# Editing an antibody against a glutaredoxin domain protein

The target is a glutaredoxin domain-containing protein from Planctomycetota: MNPTGELLVFTQETCPKCDEAKKKLKAAGMEYKEIRVDTIEGRAEFALHISSINTTPAFYYNGAEYRKVEDVLKQRGK

The starting antibody Fv, numbered sequentially along each chain: VH: QVQLVQSGAEVKKPGSSVKVSCKASGGSFSNELYGFSWVRQAPGQGLEWMGGIIPQIDKANYAQKFQGRVTITADESTSTAYMELSSLRSEDTAVYYCARPNMSSSKTVWGQGTTVTVSS VL: DIQMTQSPSSVSTSVGDRVTITCRASQDIDDDLAWYQQKPGKAPKLLIYDADSLESGVPSRFSGSGSGTDFTLTISTLQPEDFATYYCQQSFTSAWTFGGGTKVDIK

Computed backbone of the complex, before any changes:
């Protein structure tokens, strides 16, 4: 289980949407742990947290998975 | 460029099973996550997703309609996915496609299709 | 499941006409939408991915637009080879769904 309050961001090397999402998170001052799914360890983390999303970026925050960074940012303000 | 080649057409009797293969070749596969999805199309009908698998993490999922009758597996070492449909009926007559989703976009590569005919 | 409502189901039209096909998703799917062309006896052919990106080798008369829930495929000047059935498809989740299709027929 991921600790409450830690945002996991699943990315891969060639991913413009991943780069854009990271920029938005930095601009919002939201800390996150980047997990590269093009590594063996990153694949294992992806399998543990993500069930219904098969693309990057994917986000895991407070027990829920998200496809869009904007939806994660909404959770922070609530 | 990734290419998907499927096994040949099959004629099956009701109550039997069919197993269709889909081999991926070309492109770069080193550390990248990839998947296989299976879609069928009955004569005169639309496209229907059956299920998919991410071989590298052995994660398979199925459309509710096919749960219990379909099994999707993969062999990562040969870059080949398989779809097995059991208890065949005449309404399972269709073209079965494999498709490979791109993990960073909605761009998808499709196999050529495999015709499965179920008749007495 | 994400439902994809595609309209119209068919259109009778002429070479040179502008054709517009729409898809509505039952929830926000960002731009995770593709458009396909299918001719009888053939596999679906990708036209547009990421809602508005033109696939390599596809003529520029095809264009896509939209994000969120409402998406449009446009054929600006219909050609004889464009008579076919068109489908939208969401890939926002691993459980893909397709629109019901739009048959574009000669008038």
């Amino acid at each position: 289980m991921n600790p409450t309050g830690e945002l996991l961001v699943f990315t891969q090397e060639t991913c413009p949407k991943c780069d854009e999402a990271k920029k938005k998170l930095k601009a919002a001052g939201m800390e996150y742990k980047e997990i590269r799914v093009d590594t063996i360890e990153g694949r294992a983390e992806f399998a543990l947290h993500i069930s219904s999303i098969n693309t990057t970026p994917a986000f895991y925050y407070n027990g829920a998975e998200y496809r869009k960074v904007e939806d994660v940012l909404k959770q922070r303000g609530k | 460029q990734v290419q998907l080649v499927q096994s040949g057409a099959e004629v099956k009797k009701p109550g039997s099973s069919v197993k269709v293969s889909c081999k991926a070749s070309g492109g770069s596969f080193s550390n990248e996550l990839y998947g296989f999805s299976w879609v069928r199309q009955a004569p005169g009908q639309g496209l229907e997703w059956m299920g998919g698998i991410i071989p590298q993490i052995d994660k398979a999922n199925y459309a509710q309609k096919f749960q219990g009758r379909v099994t999707i597996t993969a062999d990562e070492s040969t870059s080949t996915a398989y779809m097995e449909l059991s208890s065949l009926r005449s309404e399972d007559t269709a073209v079965y496609y494999c498709a490979r989703p791109n993990m960073s976009s909605s761009k998808t590569v499709w196999g050529q299709g495999t015709t499965v005919t179920v008749s007495s | 499941d994400i439902q994809m409502t595609q309209s119209p189901s068919s259109v009778s039209t002429s070479v040179g006409d502008r054709v517009t096909i729409t898809c509505r998703a039952s929830q926000d799917i960002d731009d995770d939408l593709a458009w396909y062309q299918q001719k009888p006896g053939k596999a679906p052919k990708l036209l547009i991915y990421d809602a508005d990106s033109l696939e390599s080798g596809v003529p520029s008369r095809f264009s896509g637009s939209g994000s969120g829930t409402d998406f449009t495929l446009t054929i600006s000047t219909l050609q004889p080879e464009d008579f076919a059935t068109y489908y939208c498809q969401q890939s926002f989740t691993s459980a893909w769904t397709f629109g019901g299709g739009t048959k574009v027929d000669i008038k």

Every structure and binding outcome here is computed, and none has been measured.

## The VL acidic patch and the VH loops

Round 1. VL Asp30 rests against target Lys68. What does D30E do? Prediction: it ranks lower than the starting design, which remains the incumbent. No reliable pose emerges. The charge is preserved, so the extra length may be the problem.

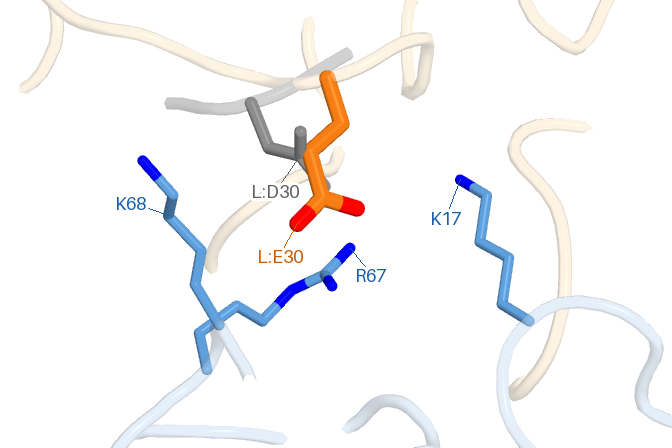
VL D30E near target Lys17, Arg67 and Lys68, with the old side chain gray, the new one orange and target residues blue. Here and below, any dashes link polar atoms that lie close in one sampled model; the text goes by what most predictions agree on, which may be fewer bonds.

Round 2. VH Ile57 packs against target Arg43, Phe46 and Ala47. How does its isomer fare, in I57L? Prediction: binding is reduced. Leucine keeps Arg43 and Phe46 but loses Ala47, and VH Ser104 leaves target Cys15. Isoleucine's branching probably fits this helix better.

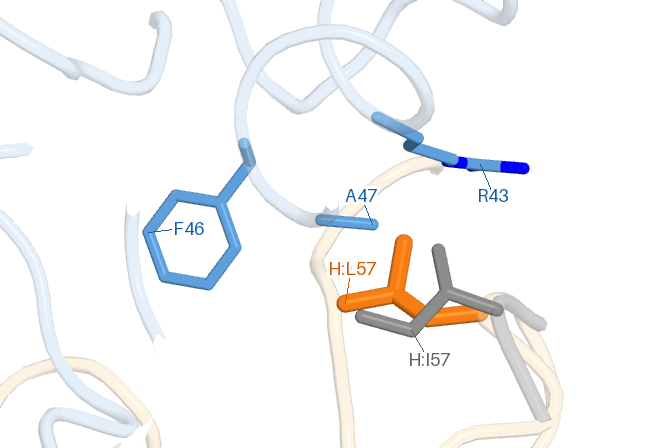
VH I57L beside target Arg43, Phe46 and Ala47.

Round 3. VH Asn31 touches target Asp38, and its backbone hydrogen-bonds to target Arg43. What follows from N31E? Prediction: the variant ranks lower. Glutamate finds no lasting partner, and VH Ile54 and Ile57 also lose packing. A longer, acidic side chain may sit poorly beside Asp38.

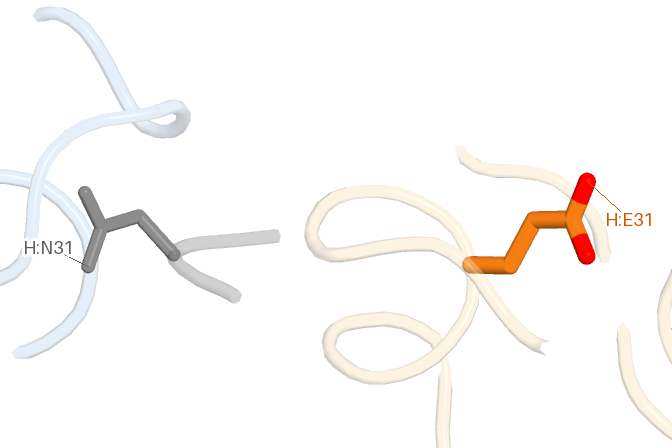
VH N31E, with the old binder overlaid on the new pose and no target residue close enough to draw.

Round 4. VL Asp28 forms a salt bridge with target Lys68. What happens with D28E? Prediction: reduced binding, with no dependable pose. Charge alone seems insufficient, perhaps because the bridge needs aspartate's shorter reach.

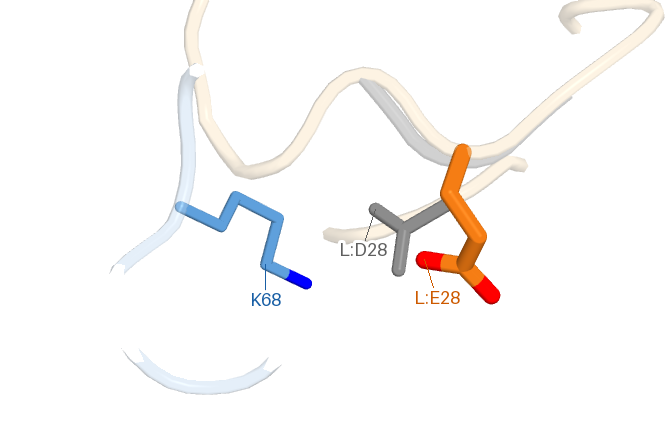
VL D28E overlaid on the incumbent's pose, near target Lys68.

## Contacts across both chains

Round 5. VH Asn31 meets target Asp38 and Arg43, while VH Ser105 has no steady partner. VL Asp50 grazes target Lys17, and VL Ser94 pairs backbones with target Ser52 and touches Asn54. What about VH N31R+S105A with VL D50E+S94K? Prediction: the set ranks lower.

The pose shifts. VL Lys94 adds contacts with target Ile50 and Ser51, but VH Arg31 holds nothing and VH Leu33 loses target Val37 and Phe46. The lost hydrophobic packing may outweigh the gains, though no single edit can be blamed.

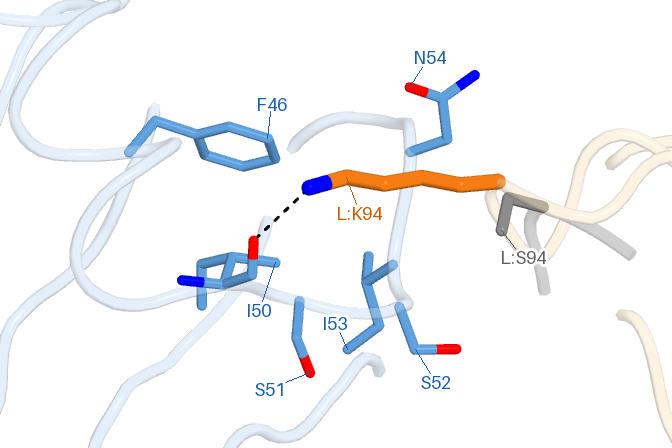
VL S94K beside target Phe46 and the stretch from Ile50 to Asn54.

Round 6. Near VH Asn31, VH Leu33 packs on target Val37, Arg43 and Phe46, and VH Gln56 on Arg43. VL Asp32 forms salt bridges with target Lys17 and Arg67. Where does VH N31W+L33D+Q56Y with VL D32Q land? Prediction: far lower, without a trustworthy pose. Putting charge into a hydrophobic patch and removing salt bridges are both plausible causes.

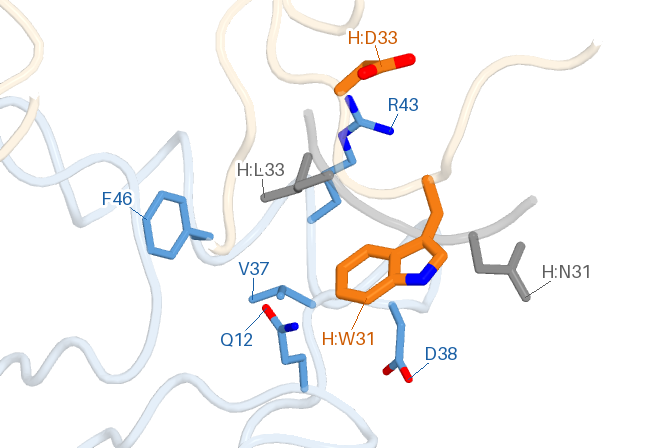
VH N31W+L33D near target Val37, Asp38, Arg43 and Phe46.

Round 7. VH Asn102 brushes target Thr55, and VH Ser104 touches target Cys15. VL Phe92 lies against target Arg67 and Lys68, and VL Asp32 pairs with Lys17 and Arg67. What comes of VH N102P+S104R with VL D32L+F92Y? Prediction: binding is sharply reduced, and the pose is uncertain. The Asp32 charge is again missing, but proline or bulky arginine could also disrupt CDR-H3.

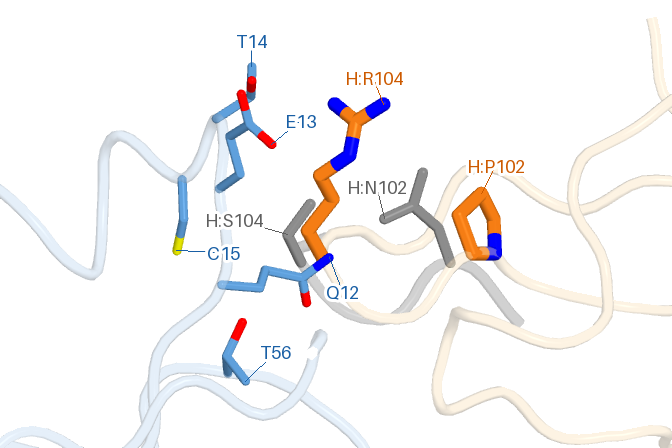
VH N102P+S104R near target Gln12, Thr14, Cys15 and Thr56.

Round 8. How does D28T compare with VL Asp28 and its salt bridge to target Lys68? Prediction: it ranks far lower, and no convincing pose forms. Neutral threonine fares worse than glutamate did, suggesting that the charge matters.

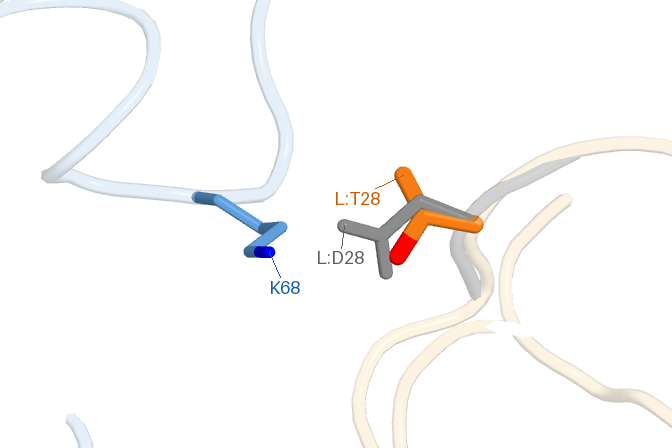
VL D28T overlaid on the incumbent's pose, near target Lys68.

Round 9. VH Lys59 hydrogen-bonds to the backbone of target Ile50. What is the effect of K59N? Prediction: binding is reduced. Asparagine only skims target Ile50 and Ser51, and is probably too short to make the bond.

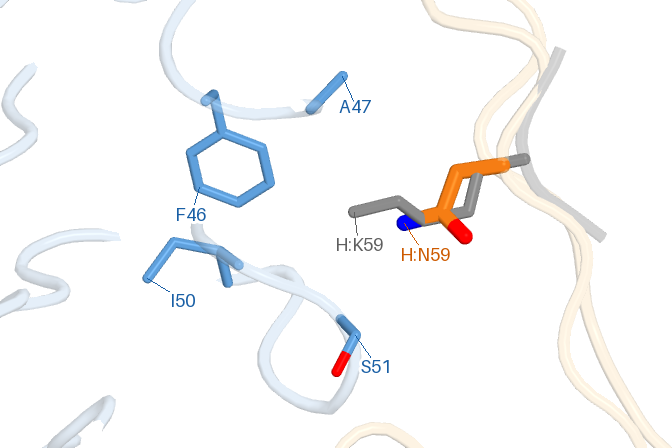
VH K59N near target Phe46, Ala47, Ile50 and Ser51.

Round 10. What if VL Asp28, the partner of target Lys68, takes the edit D28S? Prediction: a much lower rank, with the pose unresolved. Together, the substitutions here suggest a need for a side chain both short and acidic.

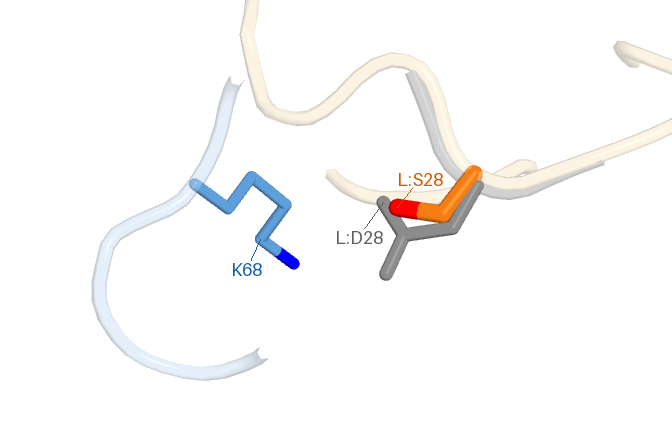
VL D28S overlaid on the incumbent's pose, near target Lys68.

## The VH loops and their VL neighbours

Round 11. VH Gly35, in CDR-H1, makes no steady target contact. What does G35V bring? Prediction: binding is greatly improved, and this variant becomes the incumbent.

Valine packs against target Asn54, and VL Asp28 gains packing on target Lys68, although VH Met103 loses a hydrogen bond to target Thr56. Valine probably fills space that glycine leaves empty, and may also stiffen the backbone.

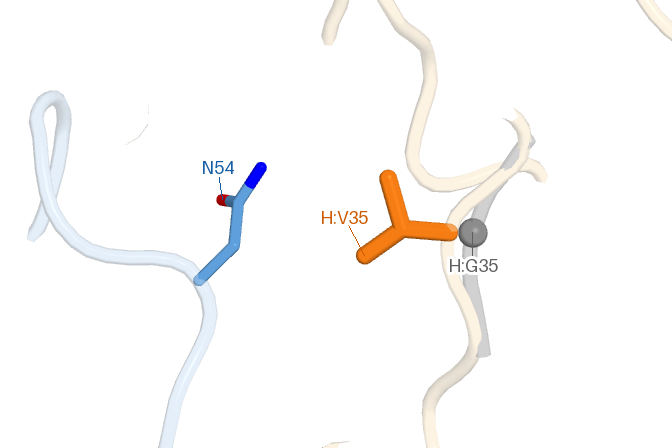
VH G35V beside target Asn54.

Round 12. VH Ile54 packs on target Asn54, VH Ser104 on Cys15 and VL Asp30 on Lys68, while VH Ser105 grazes target Thr55. How does VH I54E+S104N+S105N with VL D30S do? Prediction: it ranks far below the incumbent, with no settled pose. Losing a hydrophobic contact, crowding CDR-H3 or removing a VL charge could each contribute.

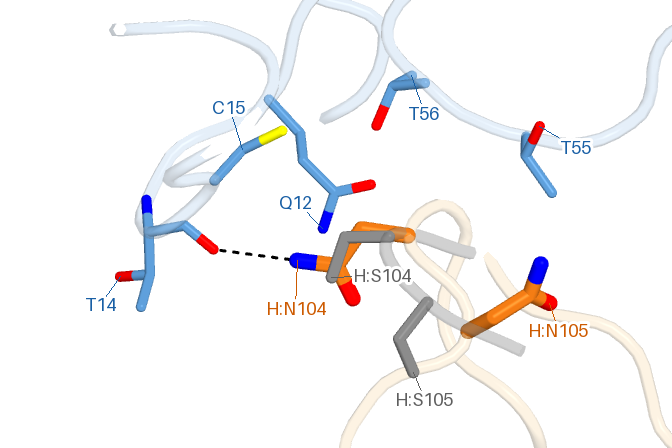
VH S104N+S105N near target Gln12, Cys15, Thr55 and Thr56.

Round 13. VH Ile57 now touches target Arg43 and Ala47, VH Lys59 bonds to target Ile50, and VH Ser105 brushes target Thr55. VL Phe92 covers target Arg67 and Lys68. What results from VH I57F+K59Y+S105T with VL F92W? Prediction: greatly reduced binding, and no credible pose. Each side chain grows, so crowding is a reasonable guess.

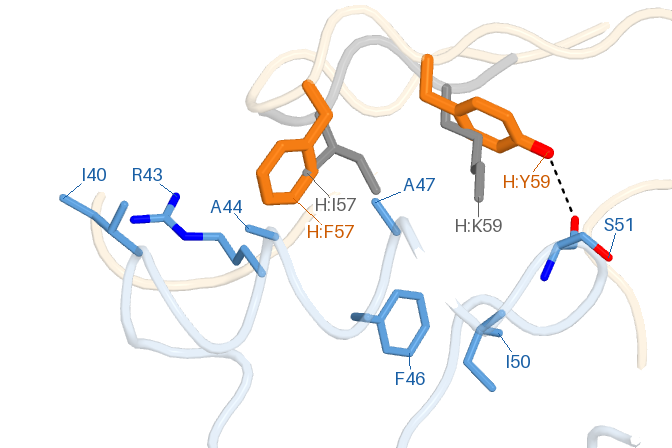
VH I57F+K59Y near target Arg43, Phe46, Ala47 and Ile50.

## The edges of the contact surface

Round 14. VH Thr108, in CDR-H3, has no stable hold on the target. What does T108L change? Prediction: the design ranks lower. Leucine makes no steady contact either, yet VH Asn61 gains a hydrogen bond to target Asn54, and VH Met103 gains packing on target Phe46 and Thr55. These contacts do not explain the drop.

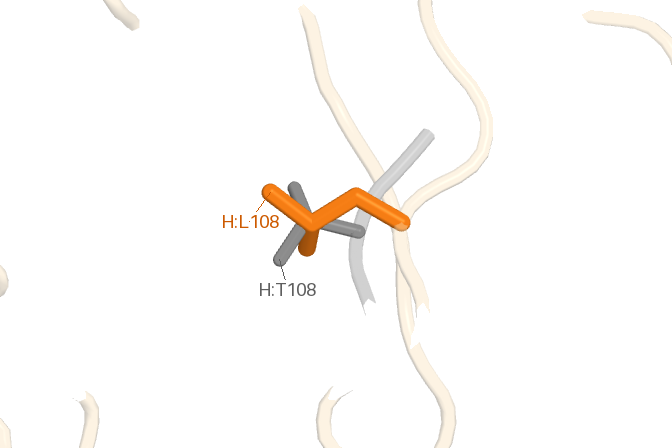
VH T108L, with no target residue close enough to draw.

Round 15. VH Phe29, Pro101 and Ser106 and VL Ala95 all lack steady target contacts. How does VH F29I+P101A+S106P with VL A95V fare? Prediction: it ranks higher and takes over as the incumbent.

None of the new residues holds the target. VH Asn61 and Met103 gain the same contacts as in round 14, while VH Leu33 loses target Phe46 and VH Lys59 loses its bond to target Ile50. Since those gains also accompanied a drop, altered loop shape may be the better explanation. The credit belongs to the set.

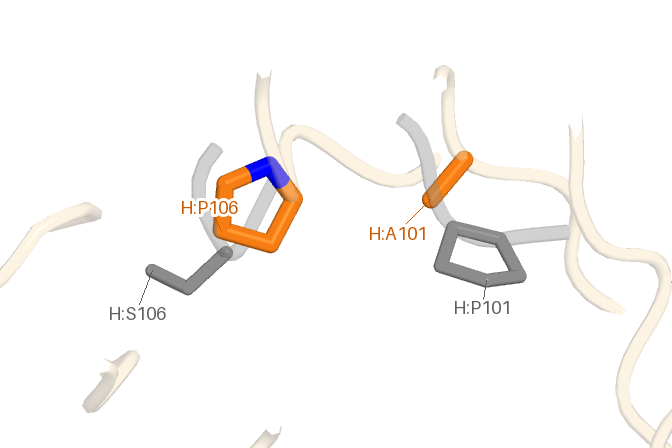
VH P101A+S106P, with no target residue close enough to draw.

Round 16. VH Asn31 still touches target Asp38. What happens with N31G? Prediction: binding is essentially unchanged, and the incumbent stays. Glycine's backbone hydrogen-bonds to target Arg43. The asparagine side chain seems dispensable here, although every variant with a larger one ranks lower.

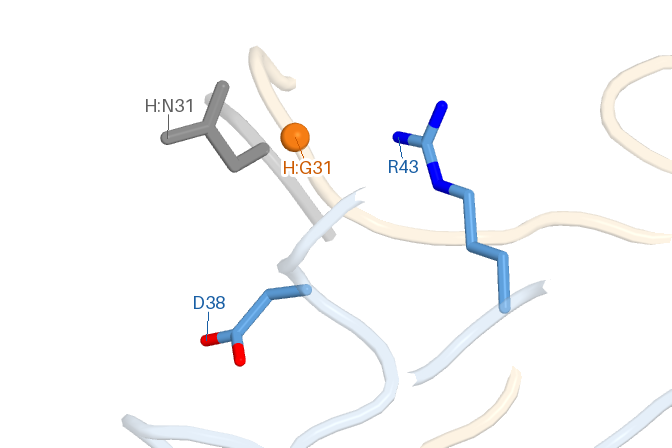
VH N31G near target Asp38 and Arg43.

Round 17. VH Asn31 touches target Asp38, whereas VH Pro55, VH Thr108 and VL Ile29 have no steady partners. What about VH N31G+P55A+T108L with VL I29V? Prediction: binding is improved, making this the incumbent.

VH Gly31 only grazes Asp38, and the other new residues make no steady contact. Elsewhere, VH Ile54 gains target Phe46, VH Pro106 gains target Thr55, and the VH Ser104 backbone bonds to target Gln12, while VL Asp50 loses packing on target Lys17. The loops may be settling differently. Alone, N31G is neutral and T108L ranks lower on an earlier incumbent, so the gain cannot be assigned to one edit.

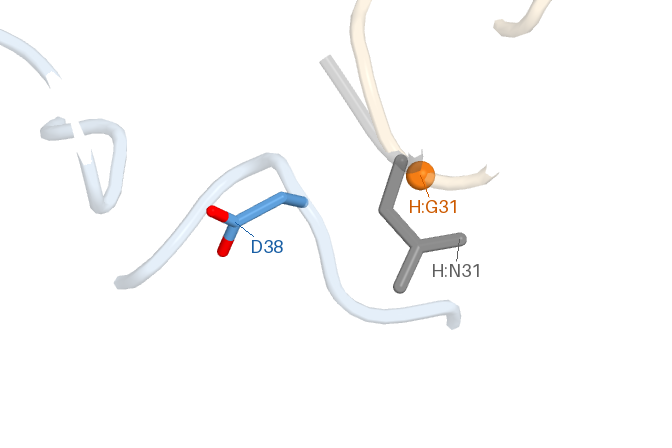
VH N31G near target Asp38.

## What the target wants

The best design carries VH F29I+N31G+G35V+P55A+P101A+S106P+T108L and VL I29V+A95V. It ranks far higher than the start, with a confidently predicted interface: VH: QVQLVQSGAEVKKPGSSVKVSCKASGGSISGELYVFSWVRQAPGQGLEWMGGIIAQIDKANYAQKFQGRVTITADESTSTAYMELSSLRSEDTAVYYCARANMSSPKLVWGQGTTVTVSS VL: DIQMTQSPSSVSTSVGDRVTITCRASQDVDDDLAWYQQKPGKAPKLLIYDADSLESGVPSRFSGSGSGTDFTLTISTLQPEDFATYYCQQSFTSVWTFGGGTKVDIK

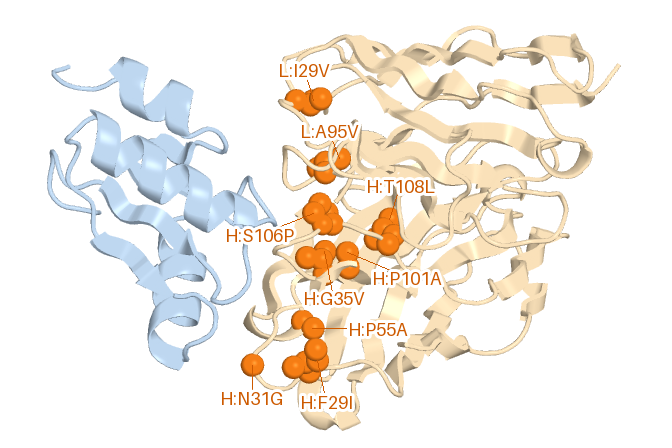
The final complex, with the target pale blue, the binder pale orange and side chains that differ from the start as orange spheres.

The predictions favor short acids facing target Lys17, Arg67 and Lys68. VL Asp28 and Asp30 have direct support from single edits, while VL Asp31, Asp32 and Asp50 add modelled salt bridges and VL Phe92 adds aromatic packing.

Around target Val37, Arg43 and Phe46, they favor aliphatic side chains at VH Leu33, Ile54 and Ile57, with a long lysine nearby at VH 59. VH Met103 and VL Ser94 pair backbones with target Thr56 and Ser52, and the small VH Ser104 fits against target Gln12 and Cys15. Valine at VH 35 gives the clearest single gain, although its contact with target Asn54 is not among the final design's steady ones.

What the predictions disfavor is lengthening or neutralizing VL Asp28, lengthening VL Asp30, enlarging VH 31, shortening VH Lys59 or replacing several established contacts at once. They favor keeping those contacts and adjusting the loop residues around them.